User: The target is RsfS, a ribosomal silencing factor from Synergistales.

Target sequence: MTKLSIEHRYQKLVEKLLFKSAEEVTLIDLTHLNAEADVFLIATANSDVHMRTLLNVVEETLDAEGTSYVVEGRNSSLWGLIDTGKLVVHIFSKRGRDFYRIESIWGDAPTTVFAD

Starting minibinder, 92 residues: SKAIEELMEMLAEIHEELEENGFSEEEKQEKVKEFVEKLKEFMRENGLSEKTIEPGSLQLFKHALRLTAKAAGFSDEEADKLIDEVFSANNQ

The predicted pose of the binder on its target:
Amino acid sequence: MTKLSIEHRYQKLVEKLLFKSAEEVTLIDLTHLNAEADVFLIATANSDVHMRTLLNVVEETLDAEGTSYVVEGRNSSLWGLIDTGKLVVHIFSKRGRDFYRIESIWGDAPTTVFAD
Amino acid sequence: SKAIEELMEMLAEIHEELEENGFSEEEKQEKVKEFVEKLKEFMRENGLSEKTIEPGSLQLFKHALRLTAKAAGFSDEEADKLIDEVFSANNQ
Repeated sequence: MTKLSIEHRYQKLVEKLLFKSAEEVTLIDLTHLNAEADVFLIATANSDVHMRTLLNVVEETLDAEGTSYVVEGRNSSLWGLIDTGKLVVHIFSKRGRDFYRIESIWGDAPTTVFAD
Repeated sequence: SKAIEELMEMLAEIHEELEENGFSEEEKQEKVKEFVEKLKEFMRENGLSEKTIEPGSLQLFKHALRLTAKAAGFSDEEADKLIDEVFSANNQ
């Protein structure tokens, strides 16, 4: 799967996150690495309520598709995660985004940052 | 889970403490080693292990622990050993 195909596949989810004012929405393409996931999708929220809103958007999208997932961190002020196996979504507070620097896990993987 | 959420907050707090205080590198490393012992106890008390933590959360936790160890002046190899120590308690 090419980079353009990966970005297109998740474009609607990215647009939904941007519509809800997610910041620094970032897609990391893992398909050329020895990772079990194909894609990390990362977004930053500006409050606990905003984090839960973004998590809900992702959950609703996956539910409508019939995709199974696990959620962690729903009540955290720092971070939340939705893991489908192939797609892993990380929603961070600004503090969590700065601390974890999740992008550095996959250093050289193709990365796209979406504008709001 | 509440336990993994608290674990992640503990790690963020120690990392910030190390960055915001004037500790020497030796003092930072001592604090990280003490923190690792606290992590092992917390994980044991809450049933957290490589087998019970969701894989994405586990990856993030290990990454963040590595960042904290590196901020304290540990080498990559030393940071890897600290991470392994946190998860080896159930085998010992």

What is the site like?

Reply: Binder helices 1 and 3 meet a hydrophobic patch formed by target W79, F92, F99, Y100 and I102. Around it lie the target's charged E72, D83 and R95, and loops offering backbone hydrogen bonds. All structures and effects on binding here are computed predictions, not laboratory measurements. Each variant is compared with the parent, the best design so far.

User: What does I4V/E54D/A64L do to the binder?

Reply: Binder I4 touches target W79, E54 sits near the like-charged D83, and A64 meets F99 and Y100. Predicted affinity is far lower, and no reliable pose emerges. Leucine may crowd the aromatic rings, though the edits are not separated.

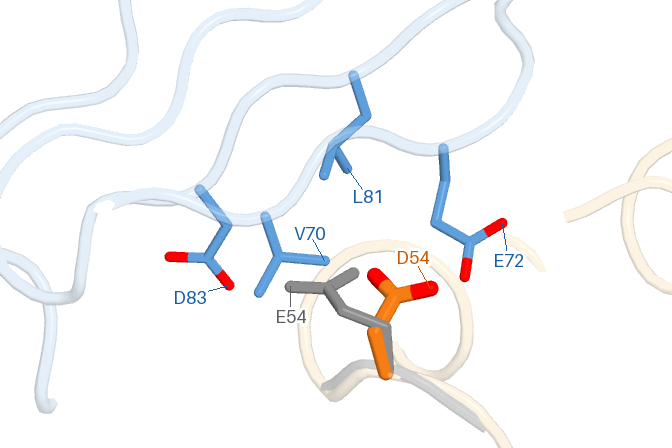
E54D is overlaid on the parent's pose, with the old side chain gray, the new one orange, and target V70, E72, L81 and D83 blue. Dashes in these pictures mark polar contacts in a single prediction; the text follows the consensus of the predictions, so the two can differ.

User: What about Q59M/L60G?

Reply: Binder Q59 touches target W106, while L60 nestles among W79, F92, Y100 and I102. The pair is expected to hurt. M59 adds target A35, A37 and F40, but G60 only grazes W79, probably leaving the hydrophobic patch underfilled.

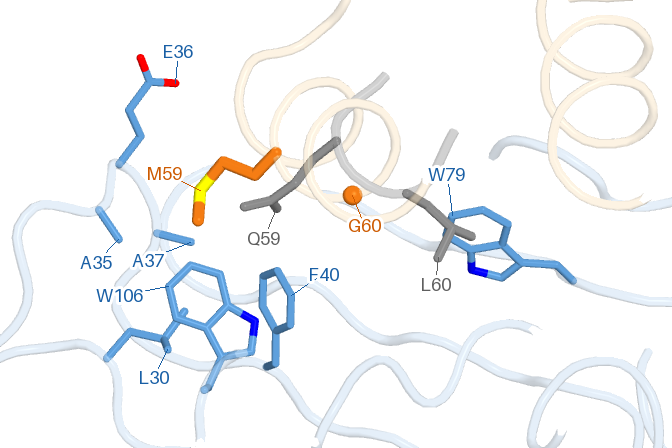
Q59M/L60G is shown with target A35, A37, F40, W79 and W106.

User: And I4F/E16T/H63L?

Reply: Binder I4 rests on target W79, and E16 forms a salt bridge with R95. Binder H63 hydrogen-bonds to target S104 and the backbone of Y100 and R101. This variant comes out far behind in the prediction, without a dependable pose. Leucine cannot make those hydrogen bonds, which may contribute.

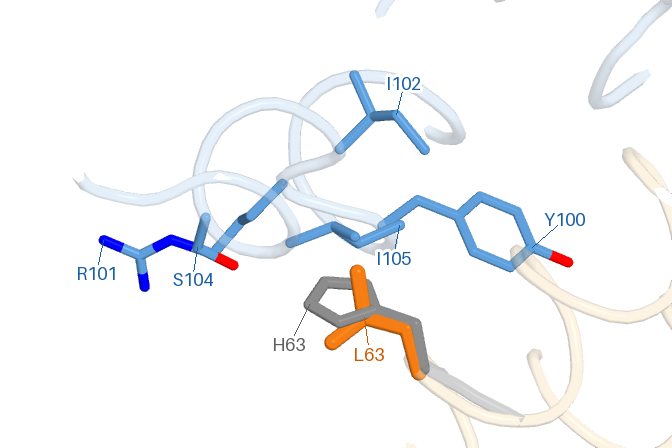
H63L is overlaid on the parent's pose beside target Y100, R101 and S104.

User: How does E9N/L60F fare?

Reply: Binder E9 pairs with target R95, and L60 fills the hydrophobic patch. Predicted affinity is lower. N9 loses the salt bridge, while F60 adds target H90 and the binder shifts, suggesting that the ring fits awkwardly.

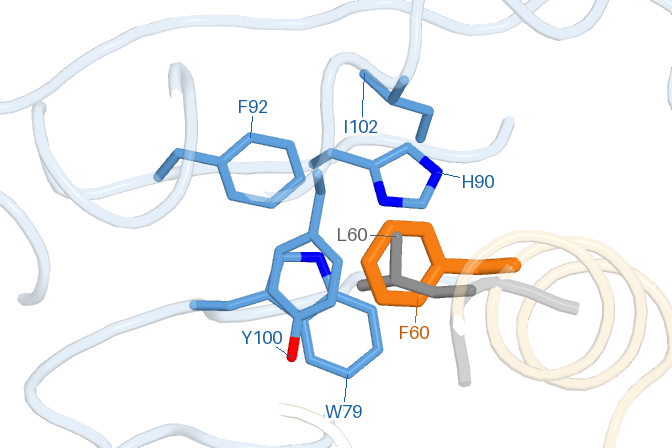
L60F is shown among target W79, H90, F92, Y100 and I102.

User: What happens with M8L/E13A?

Reply: Binder M8 lies against target L78, W79 and Y100, while E13 just brushes R95. These edits are expected to hurt, and the binder's placement becomes uncertain. Branched leucine may fit less well than flexible methionine.

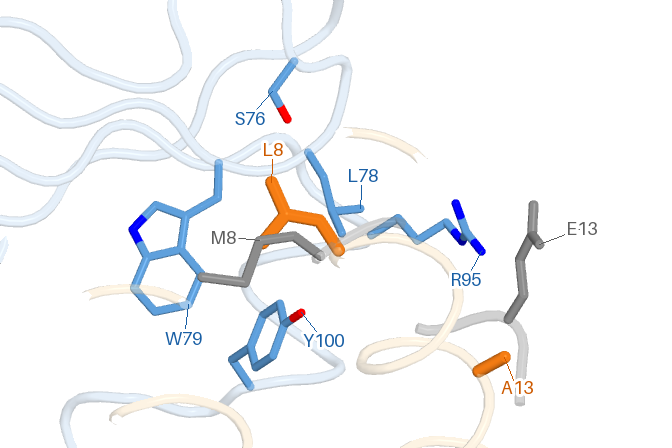
M8L/E13A is shown with target L78, W79, R95 and Y100.

User: And S1N/E5R/Q59V?

Reply: Binder S1 makes a backbone hydrogen bond to target E72. Binder E5 lies along target G73, N75 and S76, bonding to the N75 backbone, and Q59 touches W106. Predicted affinity falls sharply, with no trustworthy pose. One possible cause is that arginine cannot replace glutamate as a hydrogen-bond acceptor.

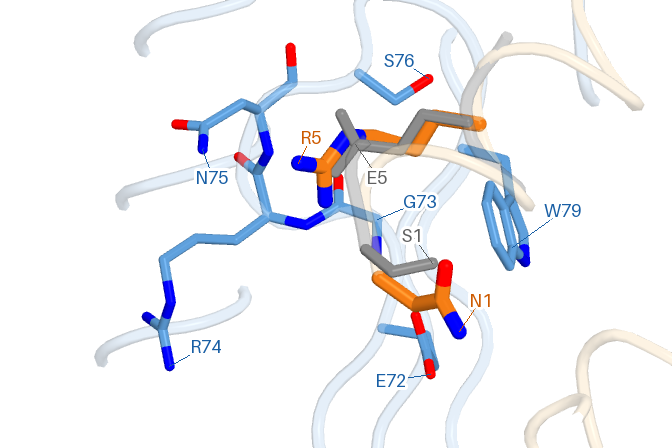
S1N/E5R is overlaid on the parent's pose near target E72, G73, N75 and S76.

User: What about S57K/A64L?

Reply: Both binder residues are small, with S57 against target W79 and A64 against F99 and Y100. The variant lands far behind in the prediction and cannot be placed reliably. A second setback involving A64L suggests crowding, although lysine could also interfere.

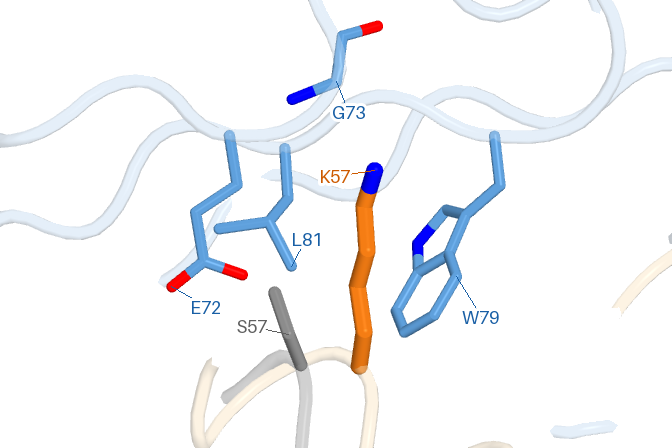
S57K is shown with target E72, G73, W79 and L81.

User: What does E5Q/A12G do?

Reply: Binder E5 holds the target's N75 loop, and A12 touches F99. The pair is expected to hurt greatly, and no clear pose remains. The loop may prefer a charged acceptor, or glycine may destabilize helix 1.

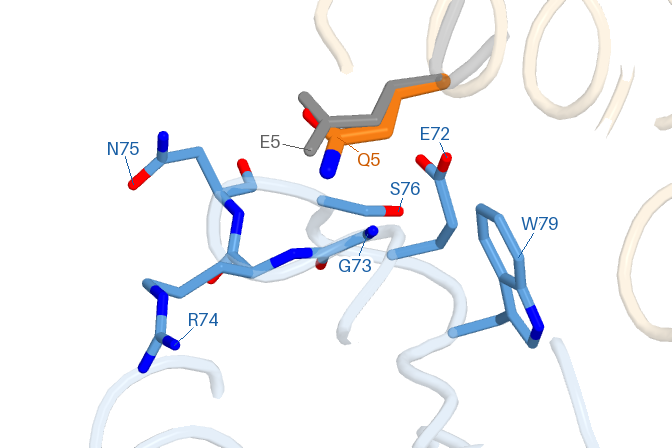
E5Q is overlaid on the parent's pose beside target G73, R74, N75 and S76.

User: And E13H/A64G?

Reply: Binder E13 skims target R95, and A64 meets F99 and Y100. Predicted affinity is much higher, so this becomes the parent. H13 and G64 touch those same partners only lightly, while binder A12 gains target L78. Removing a methyl group may let the helices settle better, but neither edit is tested alone.

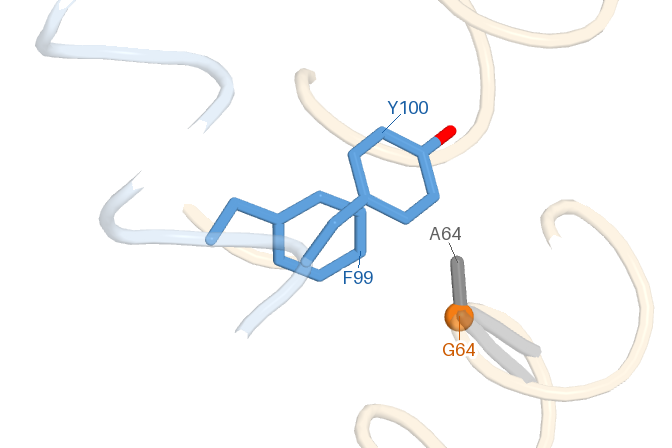
A64G is shown beside target F99 and Y100.

User: How does A12K/H63Y compare?

Reply: Binder A12 now contacts target L78 and F99, while H63 bonds to Y100, R101 and S104. The variant comes out far behind in the prediction, with its pose unresolved. Lysine brings charge to a hydrophobic spot, and tyrosine may be too large to preserve the bonds.

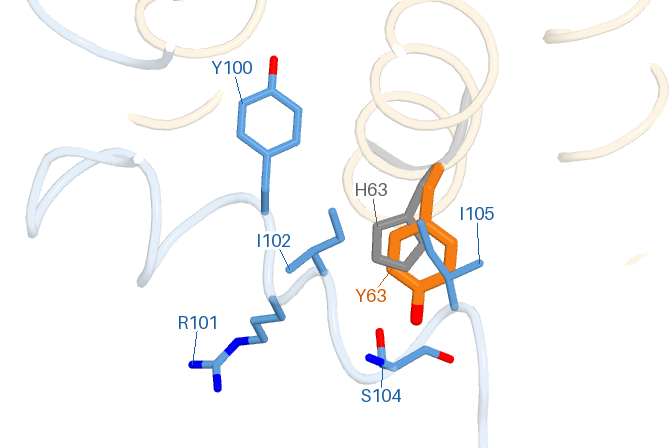
H63Y is overlaid on the parent's pose near target Y100, R101, S104 and I105.

User: What about A12F/Q59M/F61H?

Reply: Binder A12 touches target L78 and F99, Q59 now touches I105, and F61 has no stable target partner. Predicted affinity is much lower. F12 adds target R95, M59 adds F40 and I102, and H61 grazes W79 and Y100, but binder E9 loses its salt bridge. Replacing F61 might disturb the binder's own core.

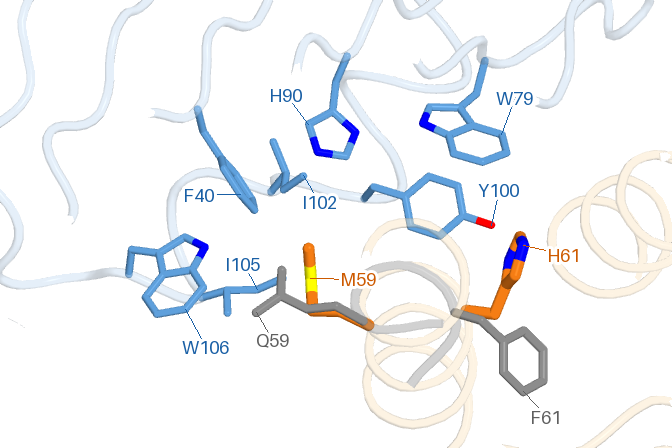
Q59M/F61H is shown with target F40, W79, Y100, I102 and I105.

User: And G56R/H63L?

Reply: Binder G56 lightly contacts target L81, D83 and H90, while H63 bonds to Y100, R101 and S104. This is expected to hurt badly, and no convincing pose forms. Leucine again removes hydrogen-bonding groups, though arginine's bulk may also matter.

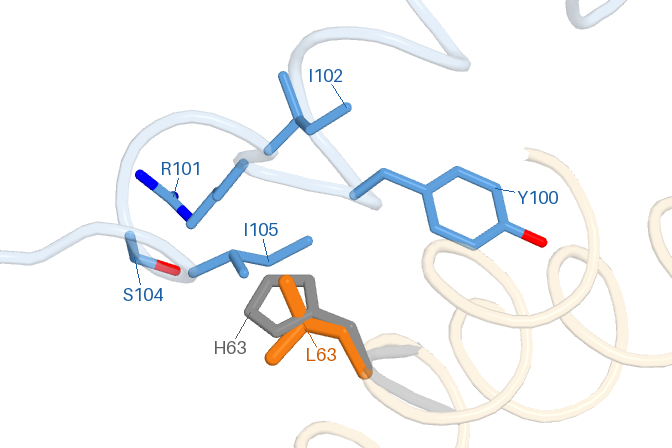
H63L is overlaid on the parent's pose with target Y100, R101, I102 and S104.

User: What happens with S1I/E16D?

Reply: Binder S1 bonds through its backbone to target E72, and E16 pairs with R95. Predicted affinity drops steeply. D16 keeps the salt bridge, but I1 loses steady contact and binder I4 leaves target W79, so the start of helix 1 may be less well anchored.

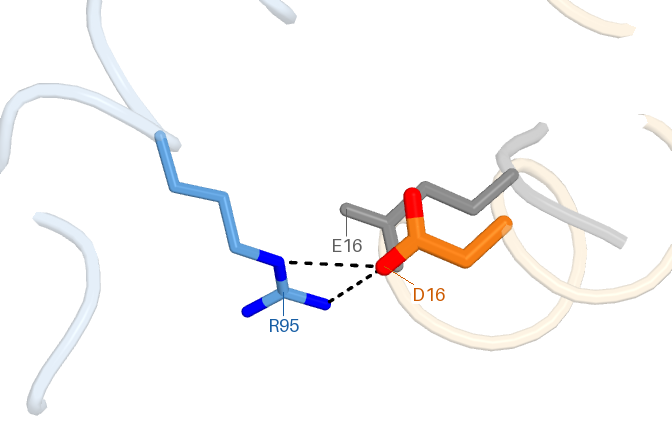
E16D is shown beside target R95.

User: How about E54H/H63N?

Reply: Binder E54 lies against target V70, E72 and D83, and H63 bonds to Y100, R101 and S104. The variant comes out behind in the prediction. H54 gains a hydrogen bond to D83, but of the old bonds N63 keeps only the one to Y100. That loss may outweigh the relief of charge repulsion.

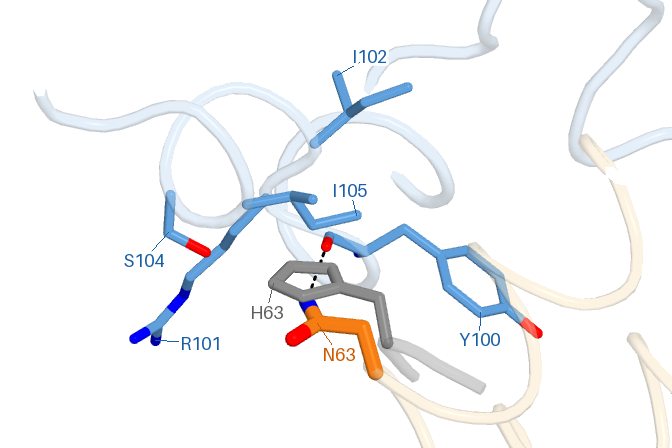
H63N is shown with target Y100, R101, S104 and I105.

User: And L11M/E54A?

Reply: Binder L11 touches target F99, and E54 touches V70, E72 and D83. Predicted affinity is far lower. M11 retains F99, while A54 scarcely reaches L81 and D83. Glutamate's packing may be worth keeping despite its acidic neighbors.

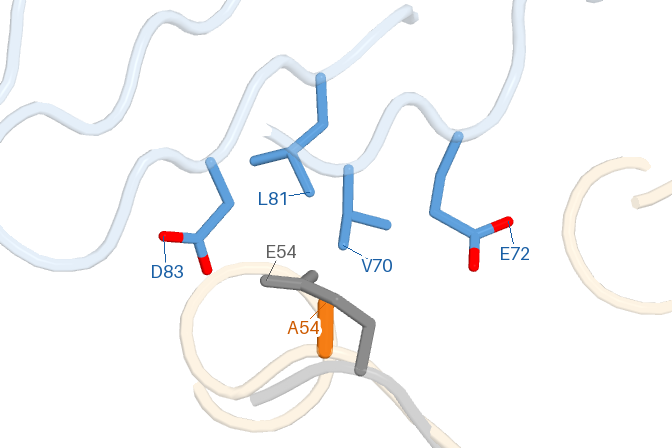
E54A is shown with target V70, E72, L81 and D83.

User: What does A12F/H63N/L67N do?

Reply: Binder A12 meets target L78 and F99, H63 bonds to Y100, R101 and S104, and L67 rests on Y100. The combination is expected to help and becomes the parent. F12 adds packing against target R95, although binder E9 loses its salt bridge. N63 bonds to the backbone of Y100 and R101, while N67 bonds to R101 and the backbone of F99 and Y100. Asparagine both donates and accepts hydrogen bonds, which suits exposed backbone. Since A12F and H63N each appear in losing variants, N67 may make the difference, but it is not isolated.

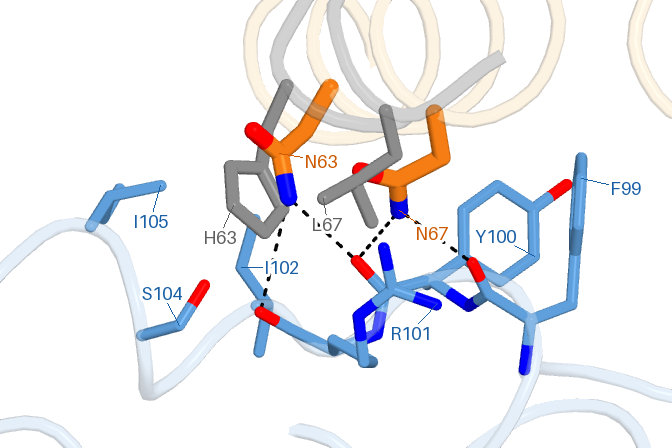
H63N/L67N is shown with target F99, Y100, R101 and I102.

User: What about F61H/A69L?

Reply: Neither binder residue contacts the target consistently. The variant falls far behind in the prediction. H61 now touches target W79, L69 still has no partner, and binder N63 loses its bond to R101. The contacts explain little, but this second setback with F61H suggests that phenylalanine supports the binder's fold.

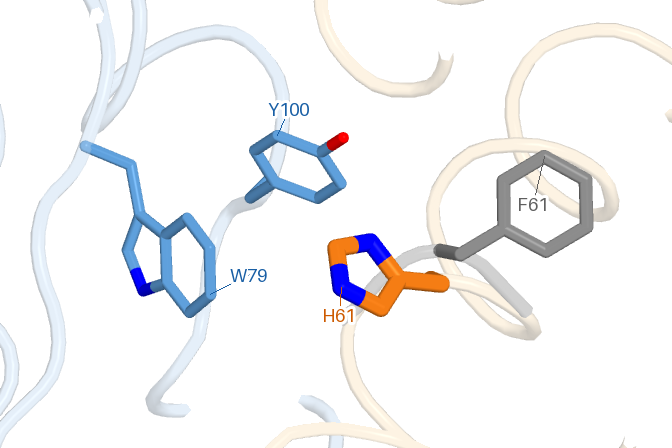
F61H is shown beside target W79 and Y100.

User: And E19V/G56H/L60G?

Reply: Binder E19 has no lasting target contact, G56 brushes target L81 and D83, and L60 fills the hydrophobic patch. Predicted affinity is about unchanged, so the parent stays. V19 remains unengaged and G60 gives up most of the packing, while H56 meets target F40 and V88 and hydrogen-bonds to D83. Those gains may offset the missing leucine.

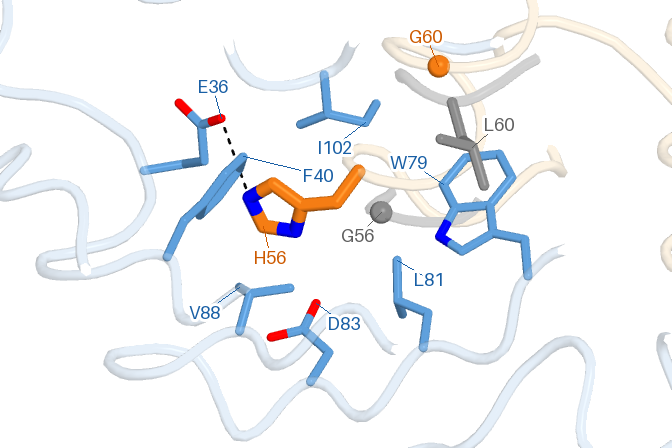
G56H/L60G is shown with target F40, W79, D83, V88 and I102.

User: How does E5L/L11F fare?

Reply: Binder E5 bonds to the backbone of target R74 and N75, and L11 touches F99. These edits are expected to hurt severely, leaving no reliable pose. Leucine cannot keep the loop bonds, and phenylalanine may crowd F99.

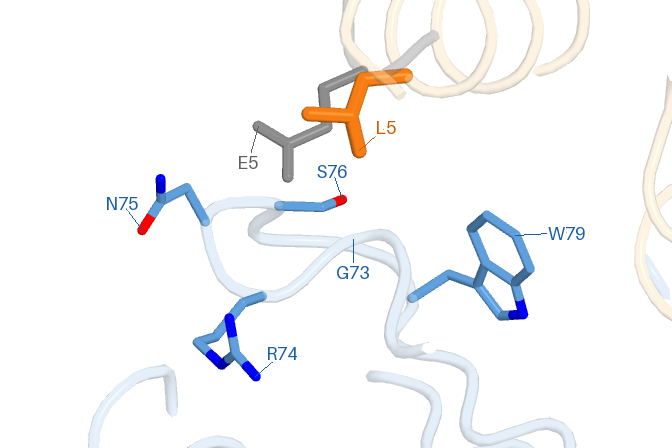
E5L is shown with target G73, R74, N75 and S76.

User: Which design is best overall?

Reply: The one carrying A12F/E13H/H63N/A64G/L67N has far higher predicted affinity than the start, with a confidently modelled interface.

Final sequence: SKAIEELMEMLFHIHEELEENGFSEEEKQEKVKEFVEKLKEFMRENGLSEKTIEPGSLQLFKNGLRNTAKAAGFSDEEADKLIDEVFSANNQ

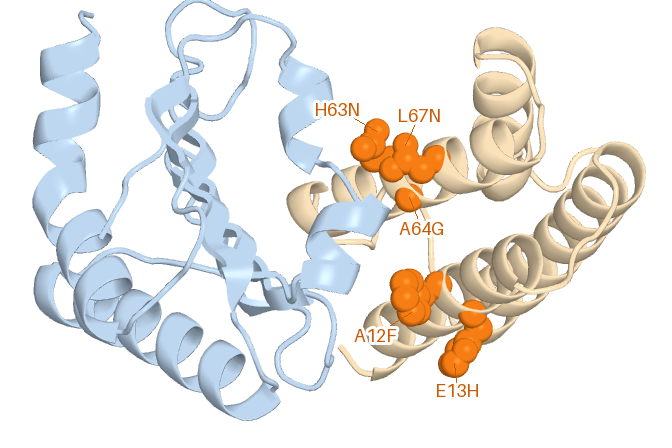
The final complex shows the target in pale blue and the binder in pale orange, with side chains that differ from the start as orange spheres.

User: What does this target want from a binder?

Reply: The predictions favor a hydrophobic center edged with polar contacts, though combined edits make each position's role an inference. Binder I4, M8 and L60 cover the patch around target W79 and Y100, while L11, F12 and H15 surround F99. At the edges, they favor glutamate at binder position 5 for the target's N75 loop, glutamate at 16 for R95, and asparagines together at 63 and 67 for the backbone from F99 to R101.

They also favor glycine at binder position 64 and keeping S1, E54 and F61. They argue against leucine at 64, leucine or tyrosine at 63, glycine or lysine at 12, replacing E5, and either enlarging L60 or removing it without compensation such as H56 may provide.